The starting design is an antibody Fv modelled against a PadR family transcriptional regulator from Bacillota. All structures and binding outcomes here come from computer prediction, and none has been measured in the laboratory.

Target: MDGHDARKPNAPCVQGRMAKFMEPCLLLLLRGQRSHGYELMERLGDLGFEGTSSDMATLYRTLRQLEDDGMVLSEWEEGSQGPKKRVYELTEDGLILLENWALVIKENRDRLARFLVKYEQ

Starting design: VH: EVQLVESGGGLVRPGRSLRLSCTVSGFPNKVPSISWVRQAPGKGLEWISFIRIEEFGGTKEYAASVKGRFTISRDDSKNIAYLQMNSLKTEDTAVYYCTRVVTGFFSRRIRYRINVWGQGTTVTVSS VL: DIQMTQSPSSLSASVGDRVTITCRTSQDISDYLAWYQQKPGKAPKLLIFDADRLKTGVPSRFSGSGSGTVFTLTISSLQPEDFAAYYCQQTLELPITFGQGTRLEIK

Predicted starting complex, target first:
Amino acid sequence: MDGHDARKPNAPCVQGRMAKFMEPCLLLLLRGQRSHGYELMERLGDLGFEGTSSDMATLYRTLRQLEDDGMVLSEWEEGSQGPKKRVYELTEDGLILLENWALVIKENRDRLARFLVKYEQ
Amino acid sequence: EVQLVESGGGLVRPGRSLRLSCTVSGFPNKVPSISWVRQAPGKGLEWISFIRIEEFGGTKEYAASVKGRFTISRDDSKNIAYLQMNSLKTEDTAVYYCTRVVTGFFSRRIRYRINVWGQGTTVTVSS
Amino acid sequence: DIQMTQSPSSLSASVGDRVTITCRTSQDISDYLAWYQQKPGKAPKLLIFDADRLKTGVPSRFSGSGSGTVFTLTISSLQPEDFAAYYCQQTLELPITFGQGTRLEIK
């Protein structure tokens, strides 16, 4: 239980930042198509993230919050054979939220780039 | 979280005009899809107007009872939606609620779910 | 236009009672139905959307069911704060339409 390891830039620190970016990633994936929760976790790999079992809980918690906020809708898949699956889709407001996230992410990218330029001097 | 605050209600005589405002907070730099719903004293809820978020066309719709007299509009730079009410009648007396309507991006059908209600502003039309 | 009819219009009940409110629609609306609670002098608030889904923060004693043209809202054990007016709304199309309301009063 080494809280002192929290000072090291390692996988837990990166995973913490991934959790902070879970919301914009889900919005981005849902802009492309409607998706089931399991599909969304797999598709996060397309954005360069490797999921963990704790990331599934974070995914569903984030989707529930986005739905409560009106940024995502969901419904049971109609005409489905076998177990019912929850299908998620972006709302119009969710697209606006995603666009604002893209601006924030772009600014952060630029700040990190300036940091590395200075570091490499 | 999205919050809606109505203002501009009051007592007016029949035939006069009044403009209601709905100030939106908790939604970045845009007015979302907004509907106005009214409730006459002791009565139920009546939808009266809808305006879609601007990026998706900003289309406007009206209930038959107010079409031609009421105009819904938006100013995204101020985060305000408006309801201009002309030729007011005594039957327009009600509490007017601003509401946020959630709509799907890919759905063939728009779900007209009212997600957030303002606290309402009272309009009384009497001699 | 889709007409919405609630029954009963008024209901008296005691704390701890189980109550059911019915909403009937003039045409098939699948699960495009929401329930709202309105306390005196307050704005309505969303309880249930898509016929059977609870809004986050709504107590589990509230439940919704139905599809097509008949829907129910059930409160399994009434609490003092549940005495209010209840409205159903179809979410399928404009014009948005509501049931006429059900007033739930303390016995």

Residues are numbered sequentially along each chain, not by an antibody scheme. The heavy-chain loops gather around the target helix carrying Glu92, Asp93 and Ile96, with CDR-H3 reaching the neighbouring strands. Light-chain CDR-L2 lies against target Arg64, Glu67 and Asp68. Each variant is built on and compared with the template, the best design so far.

## Variant 1

What do heavy-chain Val102Thr and Ser107Ile do together?

Prediction: The modelled interaction gets weaker. Val102 packs against target Gly70, Leu73 and Thr91, whereas the more polar threonine keeps only Gly70. Ser107 grazes target Glu89, and isoleucine finds no steady partner. Lost packing at 102 is a plausible cause, though either change could contribute.

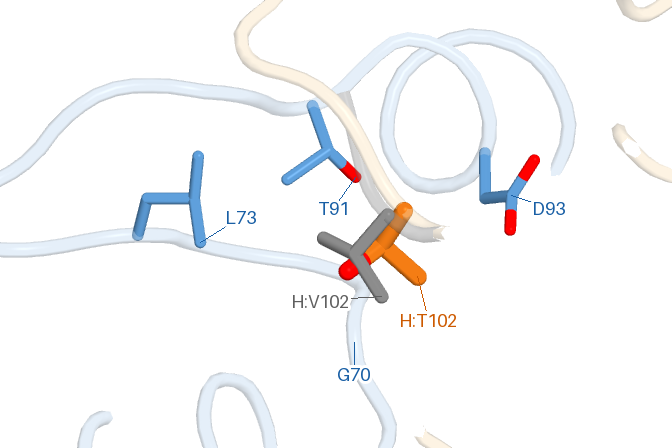
Heavy-chain Val102Thr beside target Gly70, Leu73, Thr91 and Asp93, with the old side chain gray, the new one orange and target residues blue. Throughout, dashed lines are the polar contacts of just the one model drawn; only those that persist from model to model count as bonds in the text.

## Variant 2

How does light-chain Tyr32Phe fare?

Prediction: It is predicted to be neutral. Neither ring makes steady contact with the target, so removing the hydroxyl probably costs the interface nothing. The template stays.

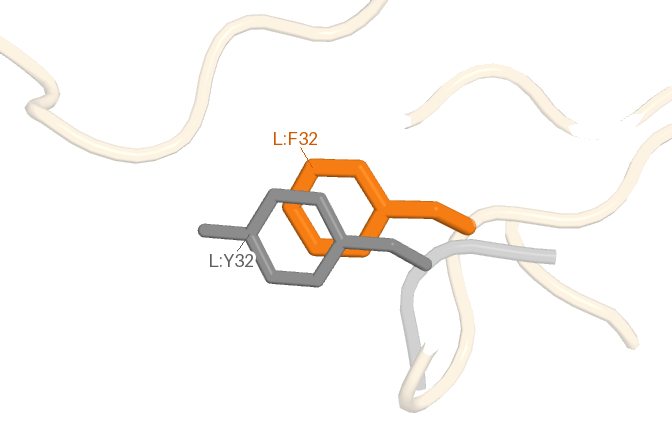
Light-chain Tyr32Phe, with no target residue near enough to draw.

## Variant 3

What follows from heavy-chain Arg52Ser with Thr103Ser?

Prediction: Predicted affinity is lower. Arg52 forms a salt bridge with target Glu92, which the short, uncharged serine cannot replace. Ser103 keeps threonine's packing and backbone hydrogen bond with that glutamate but loses the side-chain hydrogen bond. Both changes loosen the hold on one target residue, so their effects cannot be separated.

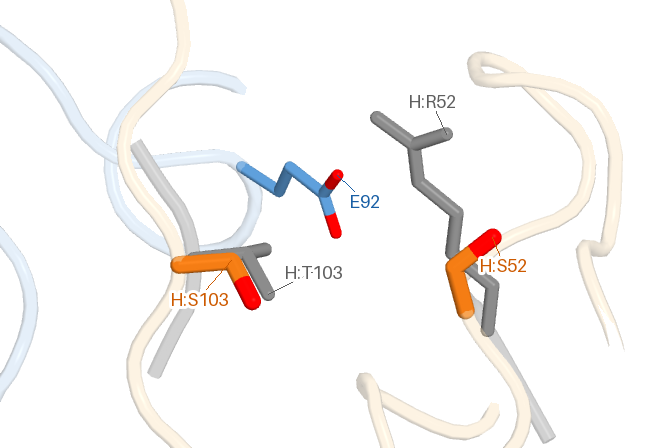
Heavy-chain Arg52Ser and Thr103Ser around target Glu92.

## Variant 4

How does heavy-chain Arg100Tyr combine with light-chain Arg53Gln?

Prediction: The pair underperforms in silico. Heavy-chain Arg100 makes a salt bridge with target Asp93 and hydrogen bonds to the backbone of Asp69 and Gly70. Tyrosine retains only packing and a hydrogen bond with Asp93. Light-chain Gln53 escapes the like charges of target Arg64 and Arg86, but gives up a salt bridge with Glu67 and a hydrogen bond to Ser74. The lost charge pairs probably outweigh that relief.

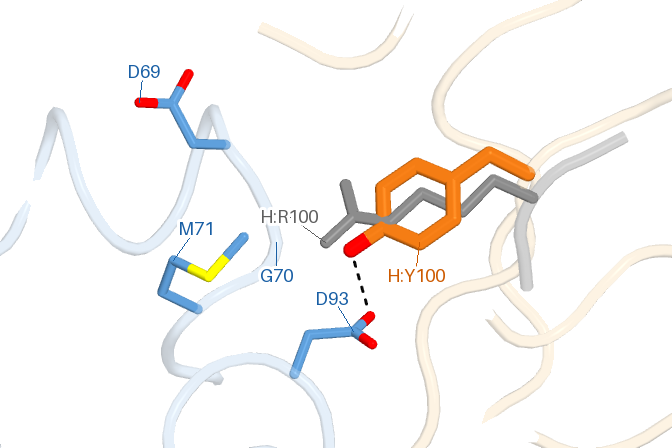
Heavy-chain Arg100Tyr near target Asp69, Gly70, Met71 and Asp93.

## Variant 5

What is the effect of heavy-chain Pro28Ser?

Prediction: Predicted affinity is about the same. Proline packs on target Asn100, while serine hydrogen-bonds to it, apparently an even trade. The template keeps proline.

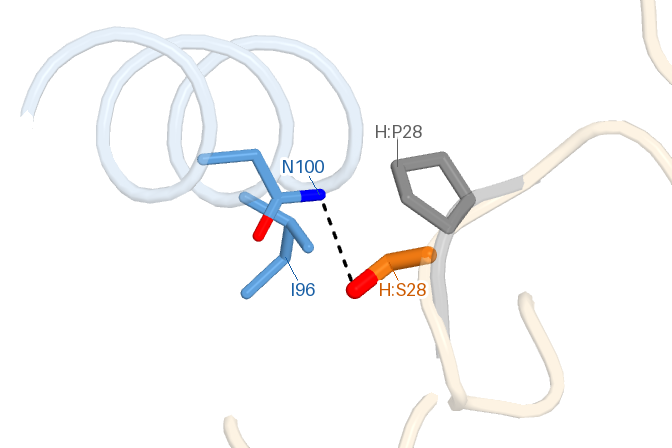
Heavy-chain Pro28Ser beside target Ile96 and Asn100.

## Variant 6

What happens with heavy-chain Pro32Arg and Ser107Arg?

Prediction: They are predicted to diminish binding. Where proline only brushes target Asp93, Arg32 forms a salt bridge and also packs on Ile96. However, heavy-chain Phe27 loses its packing on target Met71, Asp93 and Ile96, and Arg107 makes no steady contact. The new salt bridge may come at the price of displacing a useful neighbour.

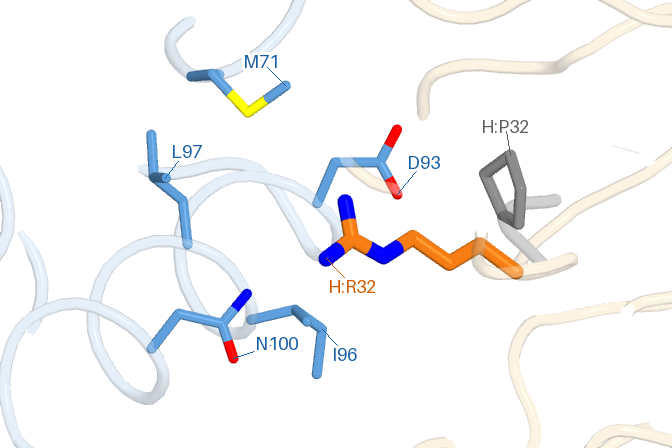
Heavy-chain Pro32Arg near target Met71, Asp93, Ile96, Leu97 and Asn100.

## Variant 7

How does heavy-chain Phe56His fare alongside heavy-chain Arg100Tyr?

Prediction: The combination is predicted to be deleterious. Phe56 packs on target Glu92 and Leu95, but the smaller, more polar histidine keeps only Glu92. Tyr100 again gives up the salt bridge and backbone hydrogen bonds, and heavy-chain Val102 loses target Leu73 and Thr91. Two setbacks with Tyr100 suggest arginine suits this acidic site, although the change is never tested alone.

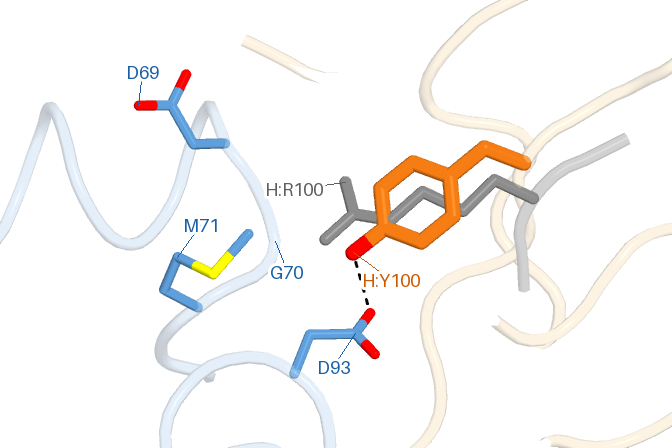
Heavy-chain Arg100Tyr with target Asp69, Gly70, Met71 and Asp93.

## Variant 8

What comes of heavy-chain Thr103Val with Phe106Ile?

Prediction: The modelled interaction gets stronger. Val103 loses threonine's side-chain hydrogen bond to target Glu92 but keeps the backbone bond and packing, so the hydroxyl seems dispensable. Phe106 lies on the target stretch from Arg31 to Arg34, whereas isoleucine packs on strand residue Glu89. The branched side chain may fit better there, but neither change can take sole credit. Both enter the template.

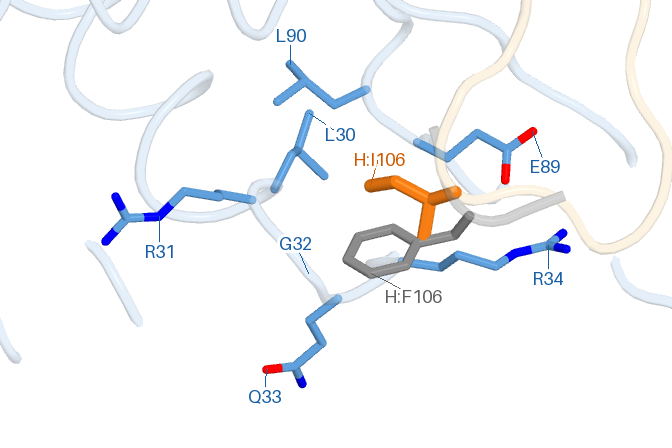
Heavy-chain Phe106Ile with target Leu30 to Arg34, Glu89 and Leu90.

## Variant 9

What does heavy-chain Lys30Val do on this template?

Prediction: The variant performs on a par with the template in silico. Lys30 now has no steady contact, and valine only grazes target Ile96. Heavy-chain Phe27 and Ile53 gain packing on target Ile96, and heavy-chain Pro28 on target Asn100, without evident benefit. The change is not adopted here.

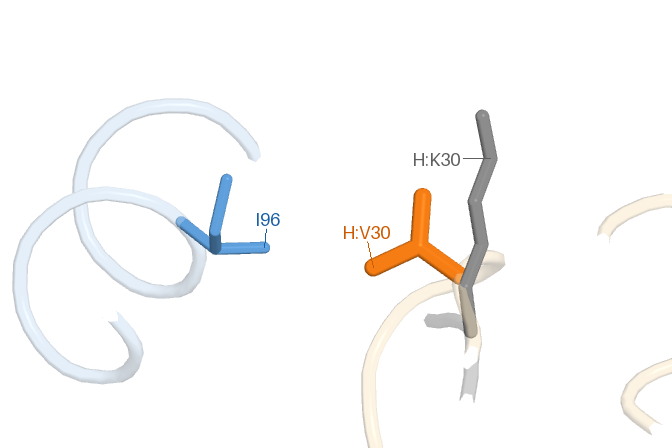
Heavy-chain Lys30Val beside target Ile96.

## Variant 10

How do heavy-chain Arg109Asn and light-chain Asp50Phe fare together?

Prediction: Predicted affinity is lower. Heavy-chain position 109 has no steady contact before or after. Light-chain Asp50 sits near the like charge of target Glu67, and phenylalanine instead packs on target Ser74 and Glu75. That looks favourable, so the contacts do not explain the result.

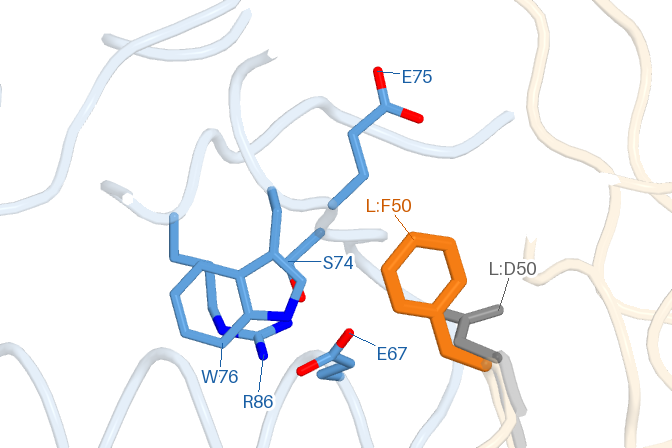
Light-chain Asp50Phe near target Glu67, Ser74, Glu75, Trp76 and Arg86.

## Variant 11

What happens when heavy-chain Lys30Val is paired with heavy-chain Glu55Lys?

Prediction: The pair is predicted to boost binding. Val30 again just grazes target Ile96. Glu55 packs on that isoleucine, whereas lysine forms a salt bridge with target Glu99. Because Lys30Val alone is predicted to be neutral on the same template, the gain points to Lys55, probably through its complementary charge. Both changes are carried forward.

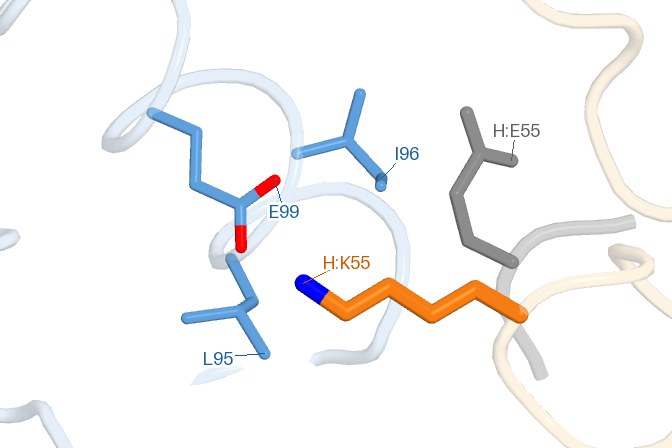
Heavy-chain Glu55Lys near target Leu95, Ile96 and Glu99.

## Variant 12

What is the effect of light-chain Leu54Arg?

Prediction: The modelled interaction is essentially unchanged. The backbone of Leu54 hydrogen-bonds to target Arg64, while the new arginine makes only slight contact with it. That bond seems to count for little, and the template keeps leucine.

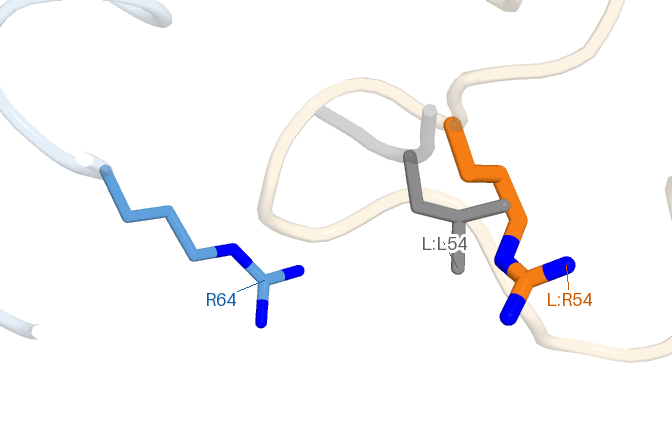
Light-chain Leu54Arg beside target Arg64.

## Variant 13

What do heavy-chain Lys55Glu and Ile106Phe, both returns to starting residues, do?

Prediction: The variant underperforms in silico. Glu55 returns to packing on target Ile96, and the salt bridge with Glu99 disappears. Ile106, which in this template packs on target Leu73, Ser74, Glu75 and Glu89, gives way to a ring lying on Arg31 and Arg34. Light-chain Lys55 also loses its salt bridge with target Asp68. The result fits the earlier gains without apportioning them.

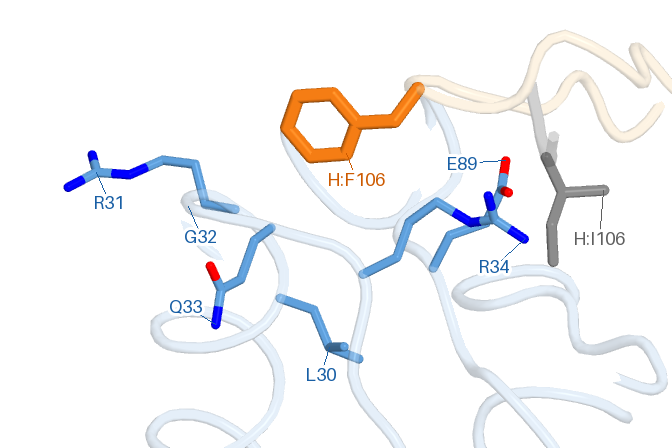
Heavy-chain Ile106Phe with target Leu30 to Arg34 and Glu89, the old binder laid onto the new pose.

## Variant 14

How does heavy-chain Phe56Gly combine with heavy-chain Ile106Asn?

Prediction: Predicted affinity is far lower. Phe56 covers target Glu92, Leu95 and Ile96, while glycine scarcely reaches Glu92. Polar Asn106 keeps none of isoleucine's steady contacts with the strands. Removing two hydrophobic anchors at once probably accounts for the size of the drop.

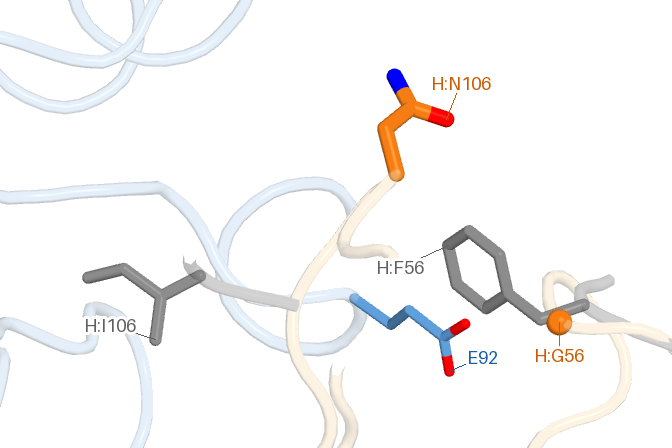
Heavy-chain Phe56Gly and Ile106Asn with target Glu92, the old binder laid onto the new pose.

## Variant 15

What follows from heavy-chain Arg108Gly?

Prediction: It is predicted to be beneficial and joins the template. Neither residue touches the target steadily, so direct contacts offer no explanation. Glycine may let CDR-H3 settle more comfortably, or remove a positive charge that approaches target Arg34 in variants 1 and 6, but both ideas are conjecture.

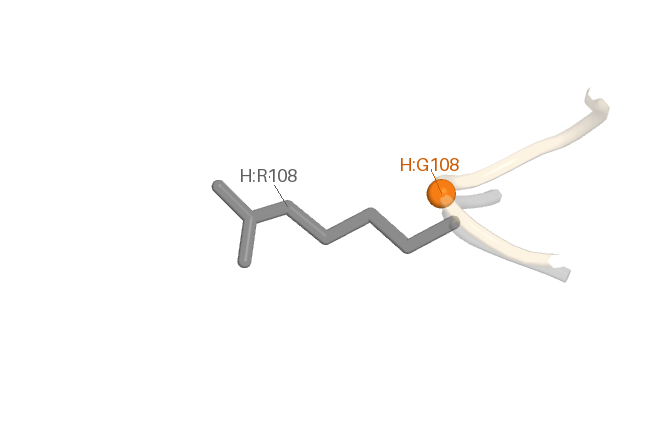
Heavy-chain Arg108Gly, with no target residue within drawing distance.

## Variant 16

What do heavy-chain Phe56Pro and Ser107Val do together?

Prediction: The modelled interaction gets much weaker, and the complex cannot be placed reliably, so the new contacts are unknown. In the template, Phe56 packs on target Glu92, Leu95 and Ile96. Ser107 now hydrogen-bonds to target Arg34 and Glu75, and through its backbone to Glu89. Proline removes the aromatic ring and constrains the loop, while valine lacks the hydroxyl, and either could be responsible.

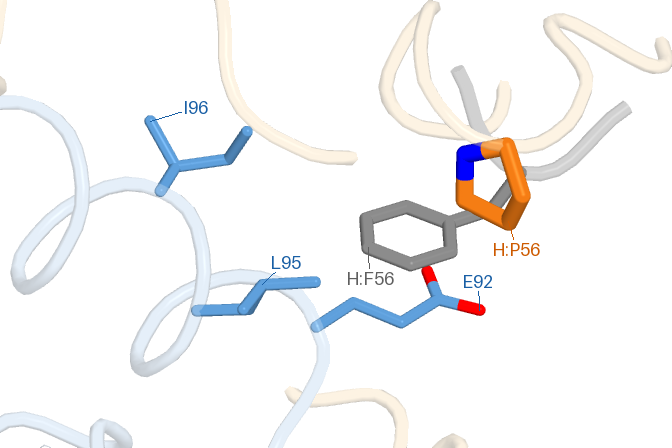
Heavy-chain Phe56Pro with target Glu92, Leu95 and Ile96.

## The resulting design

The best design is variant 15, carrying heavy-chain Lys30Val, Glu55Lys, Thr103Val, Phe106Ile and Arg108Gly. Its predicted affinity is far higher than the starting design's, and its interface is modelled with confidence.

Final design: VH: EVQLVESGGGLVRPGRSLRLSCTVSGFPNVVPSISWVRQAPGKGLEWISFIRIEKFGGTKEYAASVKGRFTISRDDSKNIAYLQMNSLKTEDTAVYYCTRVVVGFISGRIRYRINVWGQGTTVTVSS VL: DIQMTQSPSSLSASVGDRVTITCRTSQDISDYLAWYQQKPGKAPKLLIFDADRLKTGVPSRFSGSGSGTVFTLTISSLQPEDFAAYYCQQTLELPITFGQGTRLEIK

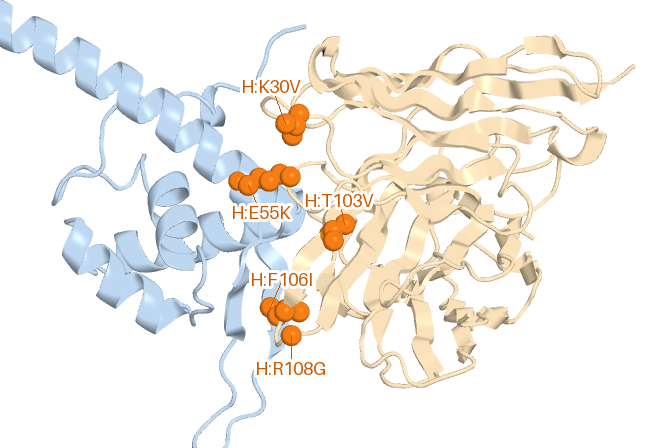
The final complex, with the target pale blue, the binder pale orange and side chains that differ from the start as orange spheres.

## What this target wants

The predictions favor positive side chains aimed at the target's acidic residues. Heavy-chain Arg52, Lys55 and Arg100 pair with target Glu92, Glu99 and Asp93 respectively, and light-chain Arg53 pairs with target Glu67. Of these, heavy-chain Lys55 has the clearest support, since the others change only in pairs.

They also favor hydrophobic packing among those charges: heavy-chain Phe56 over target Leu95 and Ile96, heavy-chain Val102 and Val103 against target Gly70, Thr91 and Glu92, and heavy-chain Ile106 on the target strands. In the rest of heavy-chain CDR-H3, they prefer a small hydrogen-bonding serine at 107 and glycine at 108.

The changes to avoid, as modelled, are those that remove these salt bridges, shrink the anchors or make them polar, or put a larger side chain at heavy-chain 107. Extra contacts alone are no guarantee, as variants with heavy-chain Arg32 or light-chain Phe50 gain some and still have lower predicted affinity.